# Nanobody mutations at the surface of a PqqD family protein

The target is an HPr-rel-A system PqqD family protein from Gammaproteobacteria, or possibly one domain of it.

Target sequence: MDDSERLPRRAVLARLAISESGFVFDPTTGHSFIVNETGLVVLRRLQAGSPMRDLIVTLQDDYDAAPAELERDVLEFVGSLRKLVDAQ

Its binding site combines a strand surface (Phe23 and Ser32 to Val35), the loop residue Asn36, and helical surfaces around Thr38 to Val42 and Asp73 to Leu84. The binder is a 121-residue nanobody, numbered sequentially along its chain, which meets this site through its third complementarity-determining loop, CDR3.

Starting nanobody: QVQLVESGGGLVQAGGSLRLSCAASGFTGPIYSMAWYRQAPGKEREWVAAIIVESGTTRYADSVKGRFTISRDNAKNTVYLQMNSLKPEDTAVYYCNVLEIENPGMLLMYWGQGTQVTVSA

The two are predicted to dock like this:
Amino acid sequence: MDDSERLPRRAVLARLAISESGFVFDPTTGHSFIVNETGLVVLRRLQAGSPMRDLIVTLQDDYDAAPAELERDVLEFVGSLRKLVDAQ
Amino acid sequence: QVQLVESGGGLVQAGGSLRLSCAASGFTGPIYSMAWYRQAPGKEREWVAAIIVESGTTRYADSVKGRFTISRDNAKNTVYLQMNSLKPEDTAVYYCNVLEIENPGMLLMYWGQGTQVTVSA
């Protein structure tokens, strides 16, 4: 699966204002949301340009969850993120 | 779409009481928490009280403990703030805040337009 079809564009990710506590503001859409600790890790790695597969592999090393379950959660998070930032 | 409508603000003498309401509508997902914030002139917005919907757990800022009570109507997405023993320093615009669950790890944040509370000496 091509990352460009699943991930928000890099410029869109870069515009997000992210606090250390997990508050996220998108000044273009006006959306505010809160991410948990895992979501913050995911979001910051995506901003840094990590490919999806590298991100999933890295998270599998850090968490004691079934690999398929973790991948599904990450894909759901990314899908929601894309929908929020691309909706306008 | 999503709407948060605060009501119940007004002018009251110190020592009096007010009850704020926030009617929440238009959500497509479950609500994680409902809360009240306030902003006095020239100050930053500050948290006042919150309720976690699933557990019913309530929390309060130290400045309002024992005087304010947050509660929720389980049949409706309506949150209340009972404010007793009001002081002039409670004067502020009070805002309703809702966190909606979008997915595991992501909460959407919504704000109401605010309702003015003025406490005269």

All structures are computed, and every change in binding reflects a prediction model's assessment of the interface rather than a measurement. Each variant is built on, and compared with, the running best, initially the starting nanobody. Mutations always refer to the binder.

## 1. Positions 99 and 103

Changing leucine 99 to valine and asparagine 103 to glutamate is predicted to be strongly deleterious. The variant has no reliable placement on the target. Previously Leu99 rested against target Ile34 and Asn103 hydrogen-bonded to target Ser80. Valine may fall short, or the new charge may be unwelcome near target Glu76.

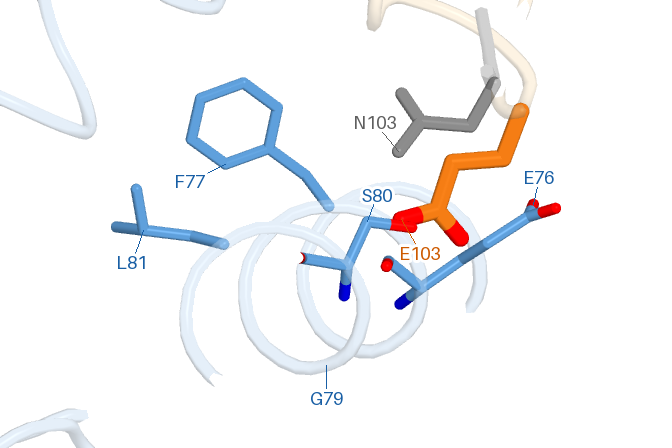
Asparagine 103 to glutamate, overlaid on the earlier pose near target Glu76 and Ser80, with the old side chain gray, the new one orange and target residues blue. In every panel, a dashed line is a polar contact in that particular model; the discussion ignores those that don't recur across predictions.

## 2. Positions 106 and 108

With methionine 106 to lysine and leucine 108 to proline, the modelled interaction gets much weaker. No dependable complex emerges. Met106 ordinarily lies among target Phe33, Phe77, Ser80 and Leu81, while Leu108 covers target Leu84. Lysine would bring charge into a largely nonpolar pocket, and proline could distort the loop.

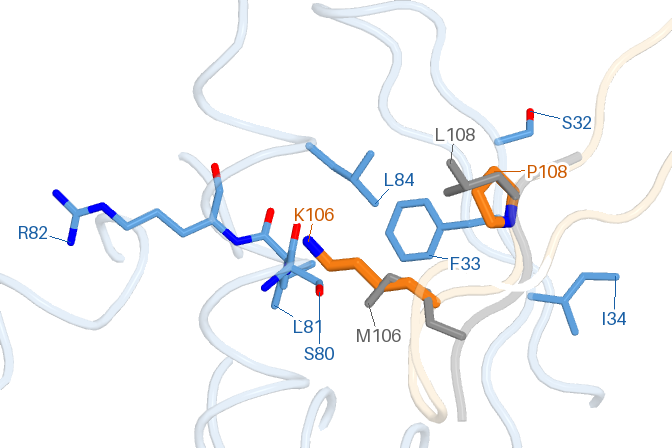
Methionine 106 to lysine and leucine 108 to proline, overlaid on the earlier pose near target Phe33, Leu81 and Leu84.

## 3. Positions 106 and 108

Mutating methionine 106 to glutamate and leucine 108 to serine is computed to be highly unfavorable. The binding mode is again uncertain. Both substitutions replace hydrophobic side chains with polar ones, suggesting that this part of the target prefers nonpolar cover to charge of either sign.

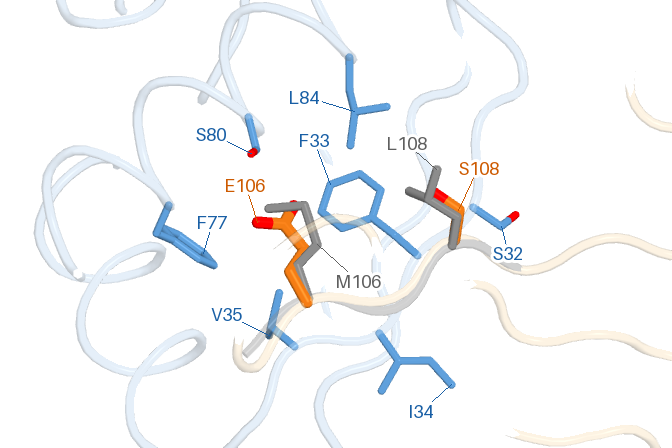
Methionine 106 to glutamate and leucine 108 to serine, overlaid on the earlier pose near target Phe33, Phe77 and Leu84.

## 4. Positions 99, 105 and 107

Leucine 99 to tyrosine, glycine 105 to proline and leucine 107 to aspartate together are predicted to be severely deleterious. The model cannot place this nanobody with confidence. Gly105 and Leu107 had formed backbone hydrogen bonds with the backbone of target Asn36 and Ile34, respectively. Proline could disrupt that pairing, although either accompanying mutation may contribute.

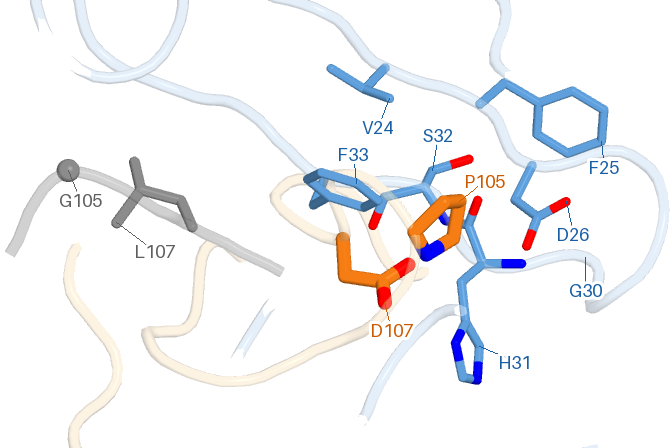
Glycine 105 to proline and leucine 107 to aspartate, overlaid on the earlier pose with target Phe25, His31 and Phe33.

## 5. Positions 105 and 109

After glycine 105 to serine and methionine 109 to isoleucine, the modelled interaction gets stronger. Ser105 keeps the backbone bond to target Asn36, hydrogen-bonds further to that residue and touches target Phe77. Ile109 retains methionine's backbone bond to target Ser32 and its packing against Phe23, Ser32 and Ile34, while also reaching Phe33. The binder's Pro104 backbone now bonds to Asn36 too. Either mutation could supply the gain, and both enter the running best.

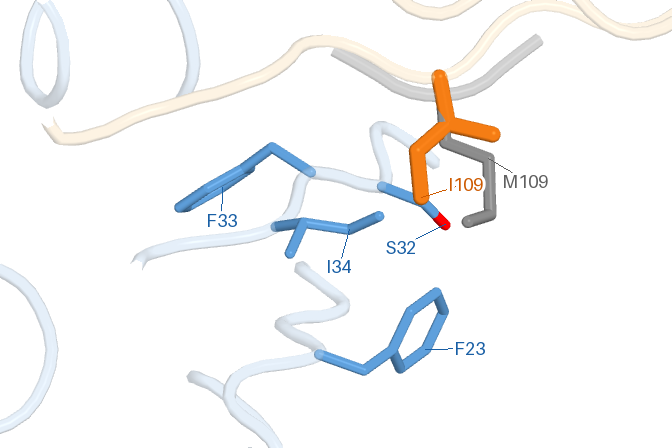
Methionine 109 to isoleucine beside target Phe23, Ser32, Phe33 and Ile34.

## 6. Positions 99 and 106

Replacing leucine 99 with isoleucine and methionine 106 with tyrosine is computed to be very unfavorable. No trustworthy pose remains. A rigid, hydroxyl-bearing ring may not fit between target Phe33, Phe77 and Leu81 as flexible methionine does, though altered packing of residue 99 against target Ile34 could also matter.

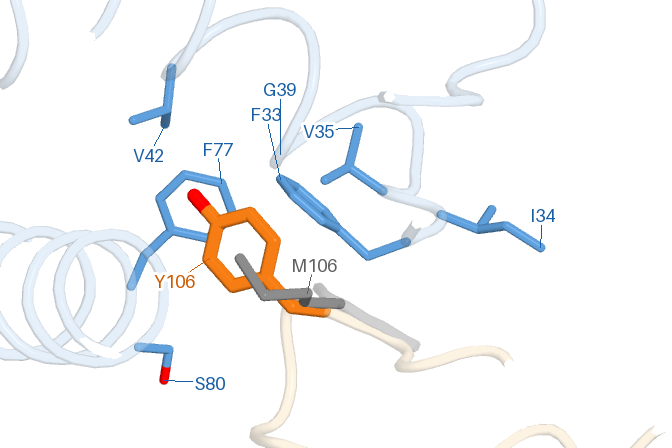
Methionine 106 to tyrosine, overlaid on the earlier pose near target Phe33, Phe77 and Ser80.

## 7. Positions 105 and 109

The combination of serine 105 to arginine and isoleucine 109 to threonine is predicted to be strongly deleterious. Its contacts cannot be assigned reliably. Arginine would put a long, charged group where serine meets target Asn36 and Phe77, and threonine offers less nonpolar surface to target Phe23 and Phe33.

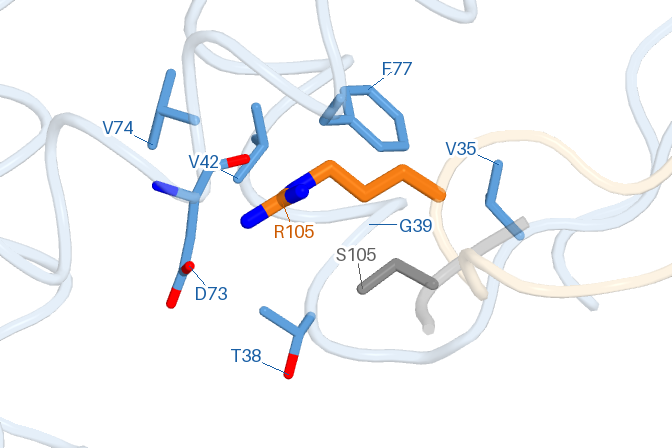
Serine 105 to arginine, overlaid on the earlier pose near target Thr38, Asp73 and Phe77.

## 8. Positions 103, 104 and 107

Asparagine 103 to lysine, proline 104 to leucine and leucine 107 to tyrosine make the modelled interaction far weaker. The complex becomes ill-defined. Asn103 had lain against target Glu76 and Phe77 while bonding to Ser80, and the other positions contributed backbone bonds. Larger side chains may upset this arrangement.

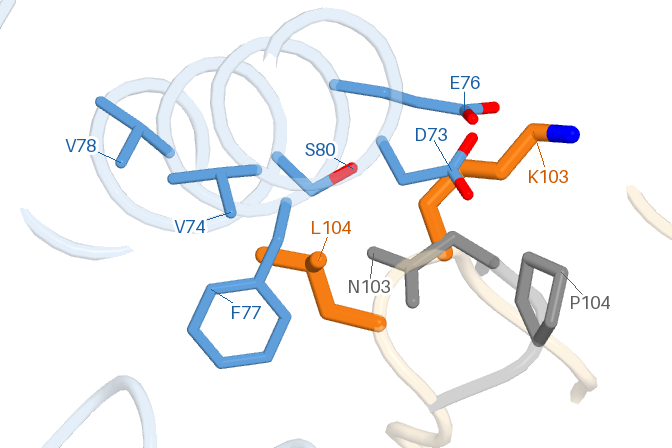
Proline 104 to leucine and asparagine 103 to lysine, overlaid on the earlier pose near target Asp73, Glu76 and Ser80.

## 9. Positions 107 and 108

Changing leucine 107 to serine and leucine 108 to methionine is predicted to be roughly neutral. Ser107 preserves the backbone bond to target Ile34, suggesting that the main chain matters most here. Met108 extends beyond target Leu84 to His31 and Phe33, but the binder's Glu102 and Asn103 lose their hydrogen bonds to target Ser80. These effects may cancel, and neither mutation is kept.

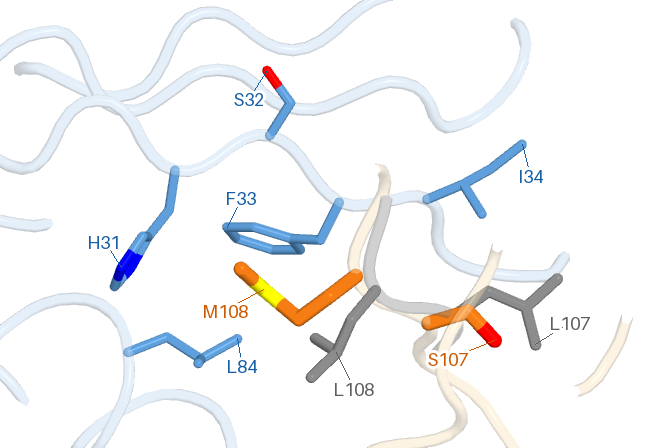
Leucine 108 to methionine and leucine 107 to serine beside target His31, Phe33, Ile34 and Leu84.

## 10. Positions 99, 105 and 107

Leucine 99 to asparagine, serine 105 to arginine and leucine 107 to proline are jointly computed to be highly unfavorable. No convincing pose is found. Proline lacks an amide hydrogen and could break the backbone pairing with target Ile34, while asparagine removes hydrophobic cover from the same residue. Arg105 also appeared in variant 7.

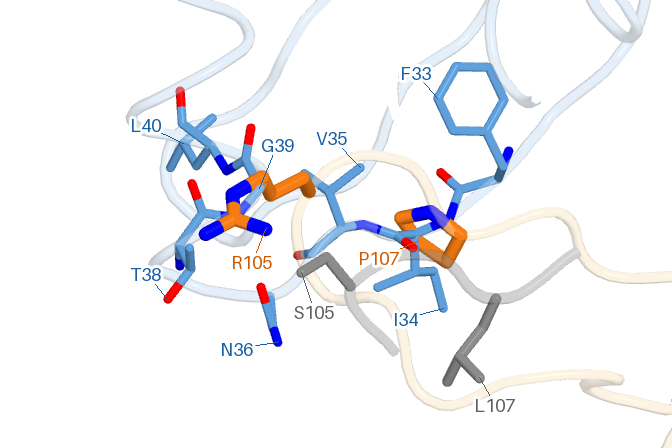
Serine 105 to arginine and leucine 107 to proline, overlaid on the earlier pose near target Ile34 and Asn36.

## 11. Positions 105 and 109

With serine 105 to aspartate and isoleucine 109 to methionine, the modelled interaction weakens sharply. The nanobody no longer docks reliably. Because Met109 restores the original residue, only Asp105 distinguishes this variant from the starting design, which does dock. Its carboxylate probably suits the surface by target Phe77 poorly.

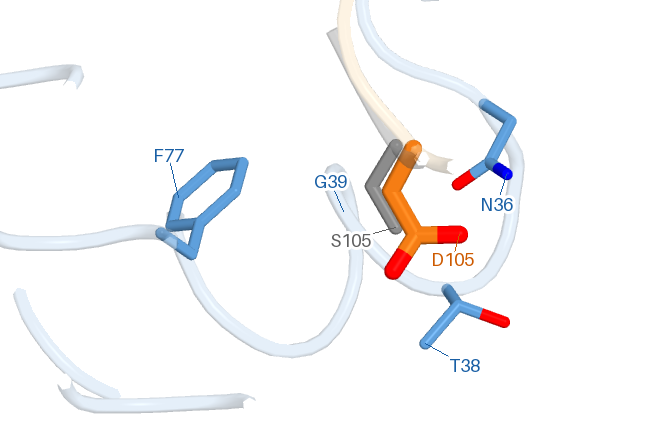
Serine 105 to aspartate, overlaid on the earlier pose near target Asn36, Thr38, Gly39 and Phe77.

## 12. Positions 107 and 109

Mutating leucine 107 to proline and isoleucine 109 to leucine is predicted to be severely deleterious. The pose is unresolved. Both positions had paired with the target backbone, at Ile34 and Ser32. Leucine conserves hydrophobic character, so proline is the likelier cause, though it is never tested alone.

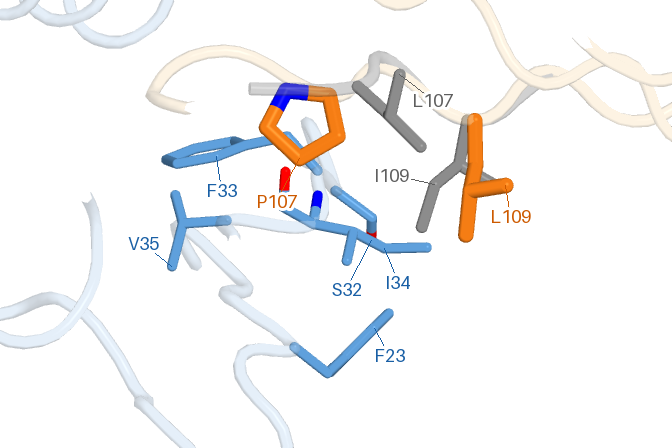
Isoleucine 109 to leucine and leucine 107 to proline, overlaid on the earlier pose near target Phe23, Ser32 and Ile34.

## 13. Positions 105 and 108

Serine 105 to methionine, together with leucine 108 to valine, is computed to be favorable. Met105 gives up serine's extra hydrogen bond but keeps the backbone bond to target Asn36, and now packs against Asn36, Thr38, Gly39, Asp73, Val74 and Phe77. Val108 still touches target Leu84. Filling the space between the helices plausibly explains the gain, and both mutations join the running best.

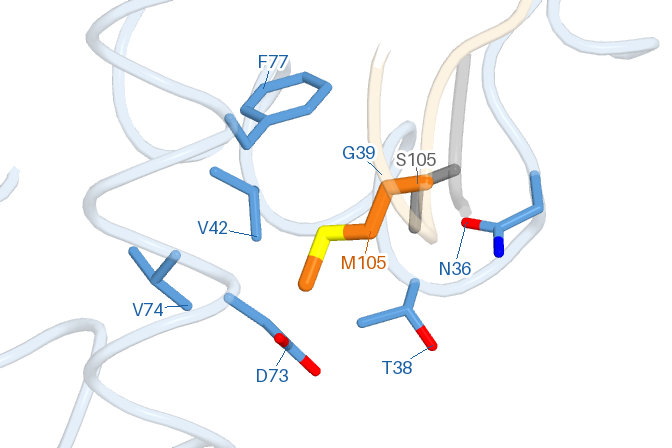
Serine 105 to methionine among target Asn36, Thr38, Gly39, Asp73, Val74 and Phe77.

## 14. Positions 104, 106 and 107

The modelled interaction gets far weaker on changing proline 104 to phenylalanine, methionine 106 to arginine and leucine 107 to isoleucine. No credible arrangement results. Met106, which by now also reaches target Leu84, gives way to another charged residue. Its hydrophobic pocket probably disfavors arginine, although the other mutations may share responsibility.

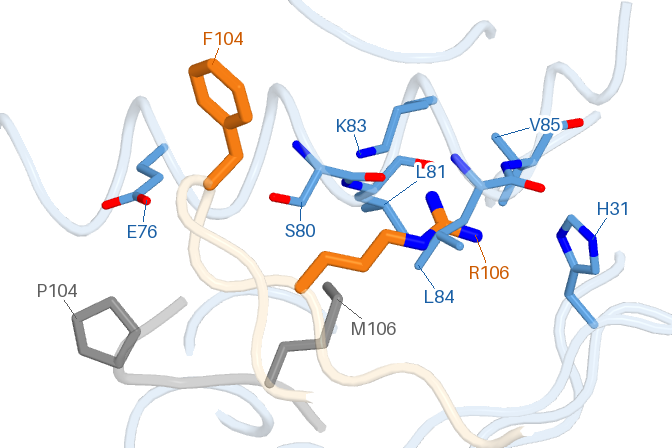
Methionine 106 to arginine and proline 104 to phenylalanine, overlaid on the earlier pose near target Glu76, Leu81 and Leu84.

## 15. Positions 105 and 108

Methionine 105 to phenylalanine and valine 108 to isoleucine are predicted to be about neutral. Phe105 contacts the same target residues as methionine, and Ile108 stays against target Leu84. Both sites seem to accept different hydrophobic shapes. The running best is unchanged.

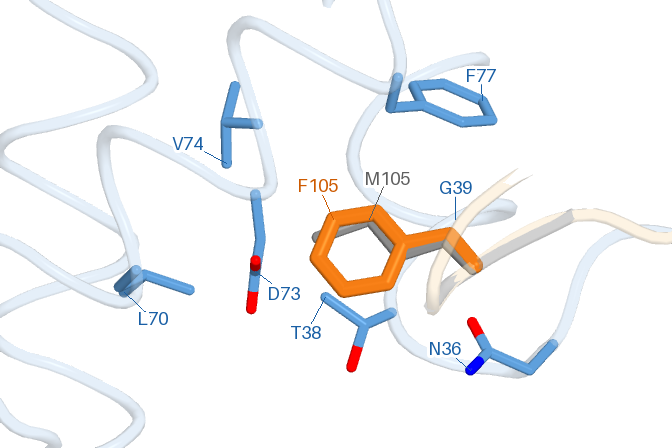
Methionine 105 to phenylalanine among target Asn36, Thr38, Val74 and Phe77.

## 16. Positions 105 and 109

Changing methionine 105 to leucine and isoleucine 109 to glutamate is computed to be unfavorable. Backbone bonds survive, but Leu105 no longer reaches target Val74, and Glu109 loses target Phe23, Phe33 and Ile34, touching only Ser32. Reduced hydrophobic packing at either position could explain the decline.

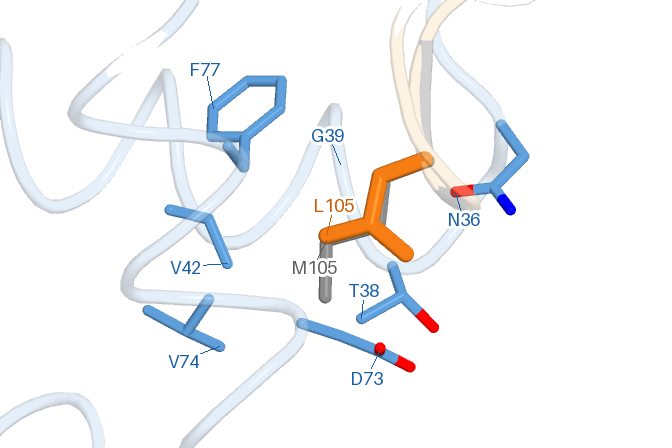
Methionine 105 to leucine near target Asn36, Asp73, Val74 and Phe77.

## 17. Positions 102, 103 and 109

Glutamate 102 to tyrosine, asparagine 103 to glycine and isoleucine 109 to threonine are predicted to be strongly deleterious. Tyr102 lies against target Ser80 and Leu84 but forfeits glutamate's Ser80 hydrogen bond and Lys83 salt bridge. Gly103 only grazes Ser80. Thr109 adds a hydrogen bond to the target Ser32 backbone but leaves Phe23 and Phe33. Binder Pro104 also loses its bond to Asn36, and Met106 its contact with Leu84, suggesting that the loop loosens broadly.

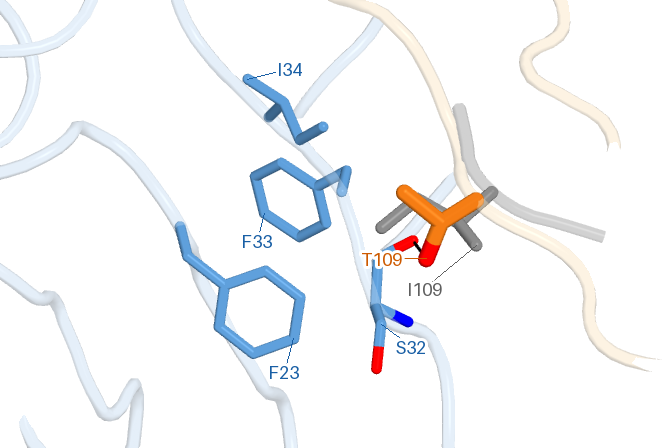
Isoleucine 109 to threonine beside target Phe23, Ser32, Phe33 and Ile34.

## 18. Positions 58, 102 and 104

With threonine 58 to lysine, glutamate 102 to arginine and proline 104 to alanine, the modelled interaction gets stronger. Residue 58, in CDR2, makes no persistent target contact before or after. Arg102 still packs against target Ser80 but loses the hydrogen bond and the Lys83 salt bridge. Ala104 keeps its backbone bond to target Asn36 and newly touches Asp73. These contacts do not clearly explain the gain. All three mutations enter the running best.

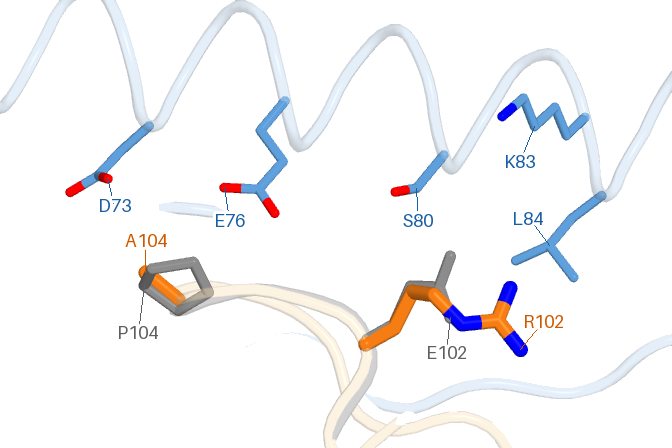
Glutamate 102 to arginine and proline 104 to alanine near target Asp73, Ser80 and Lys83.

## 19. Positions 104 and 109

Mutating alanine 104 to threonine and isoleucine 109 to tyrosine is computed to be unfavorable. Thr104 retains the contacts with target Asn36 and Asp73, and Tyr109 meets the same strand residues as isoleucine. The contacts therefore leave the decline unexplained, though extra bulk may fit less comfortably.

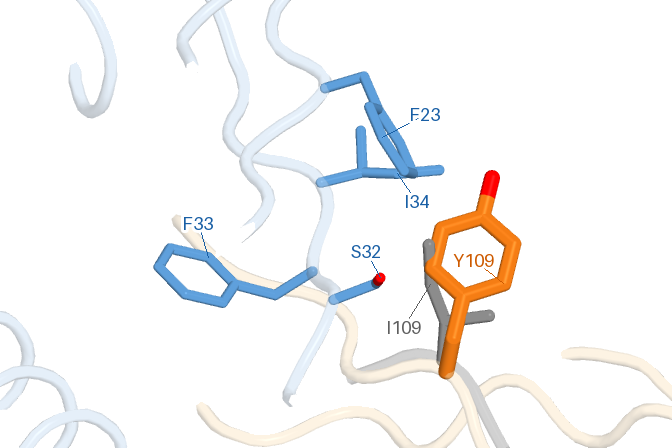
Isoleucine 109 to tyrosine beside target Phe23, Ser32, Phe33 and Ile34.

## What the predictions favor

Variant 18 is the best design overall, differing from the start by Lys58, Arg102, Ala104, Met105, Val108 and Ile109. Its predicted interaction is far stronger than the original, with moderate confidence in the interface.

Final nanobody: QVQLVESGGGLVQAGGSLRLSCAASGFTGPIYSMAWYRQAPGKEREWVAAIIVESGTKRYADSVKGRFTISRDNAKNTVYLQMNSLKPEDTAVYYCNVLEIRNAMMLVIYWGQGTQVTVSA

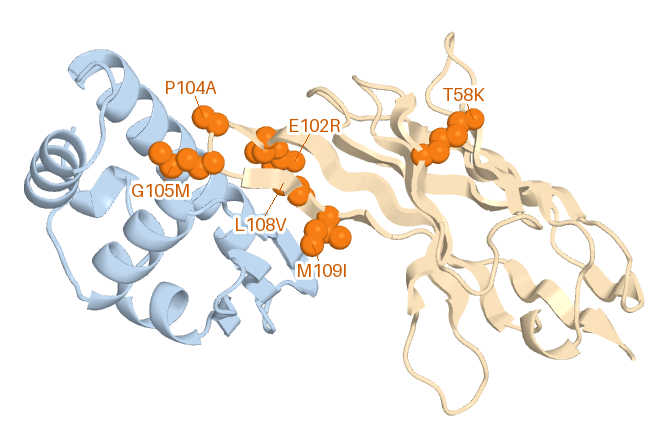
The final complex, with the target pale blue, the binder pale orange and side chains that differ from the start as orange spheres.

The predictions favor a CDR3 whose backbone bonds to target Asn36, Ile34 and Ser32 through binder positions 104, 105, 107 and 109, supported by hydrophobic side chains. Position 105 suits methionine or phenylalanine between the helices, and position 106 methionine among target Phe33, Phe77, Leu81 and Leu84. Isoleucine at 109 covers the strand surface around target Phe23, while position 108 accepts several nonpolar residues against target Leu84. Leu99 and Asn103 are best retained, and alanine serves at 104. The salt bridge from position 102 appears dispensable.

The features to avoid are charge at 105, 106 or 109, polar replacements for Ile109, and proline at 105, 107 or 108. Because mutations were tested in combination, most of these individual preferences remain inferences.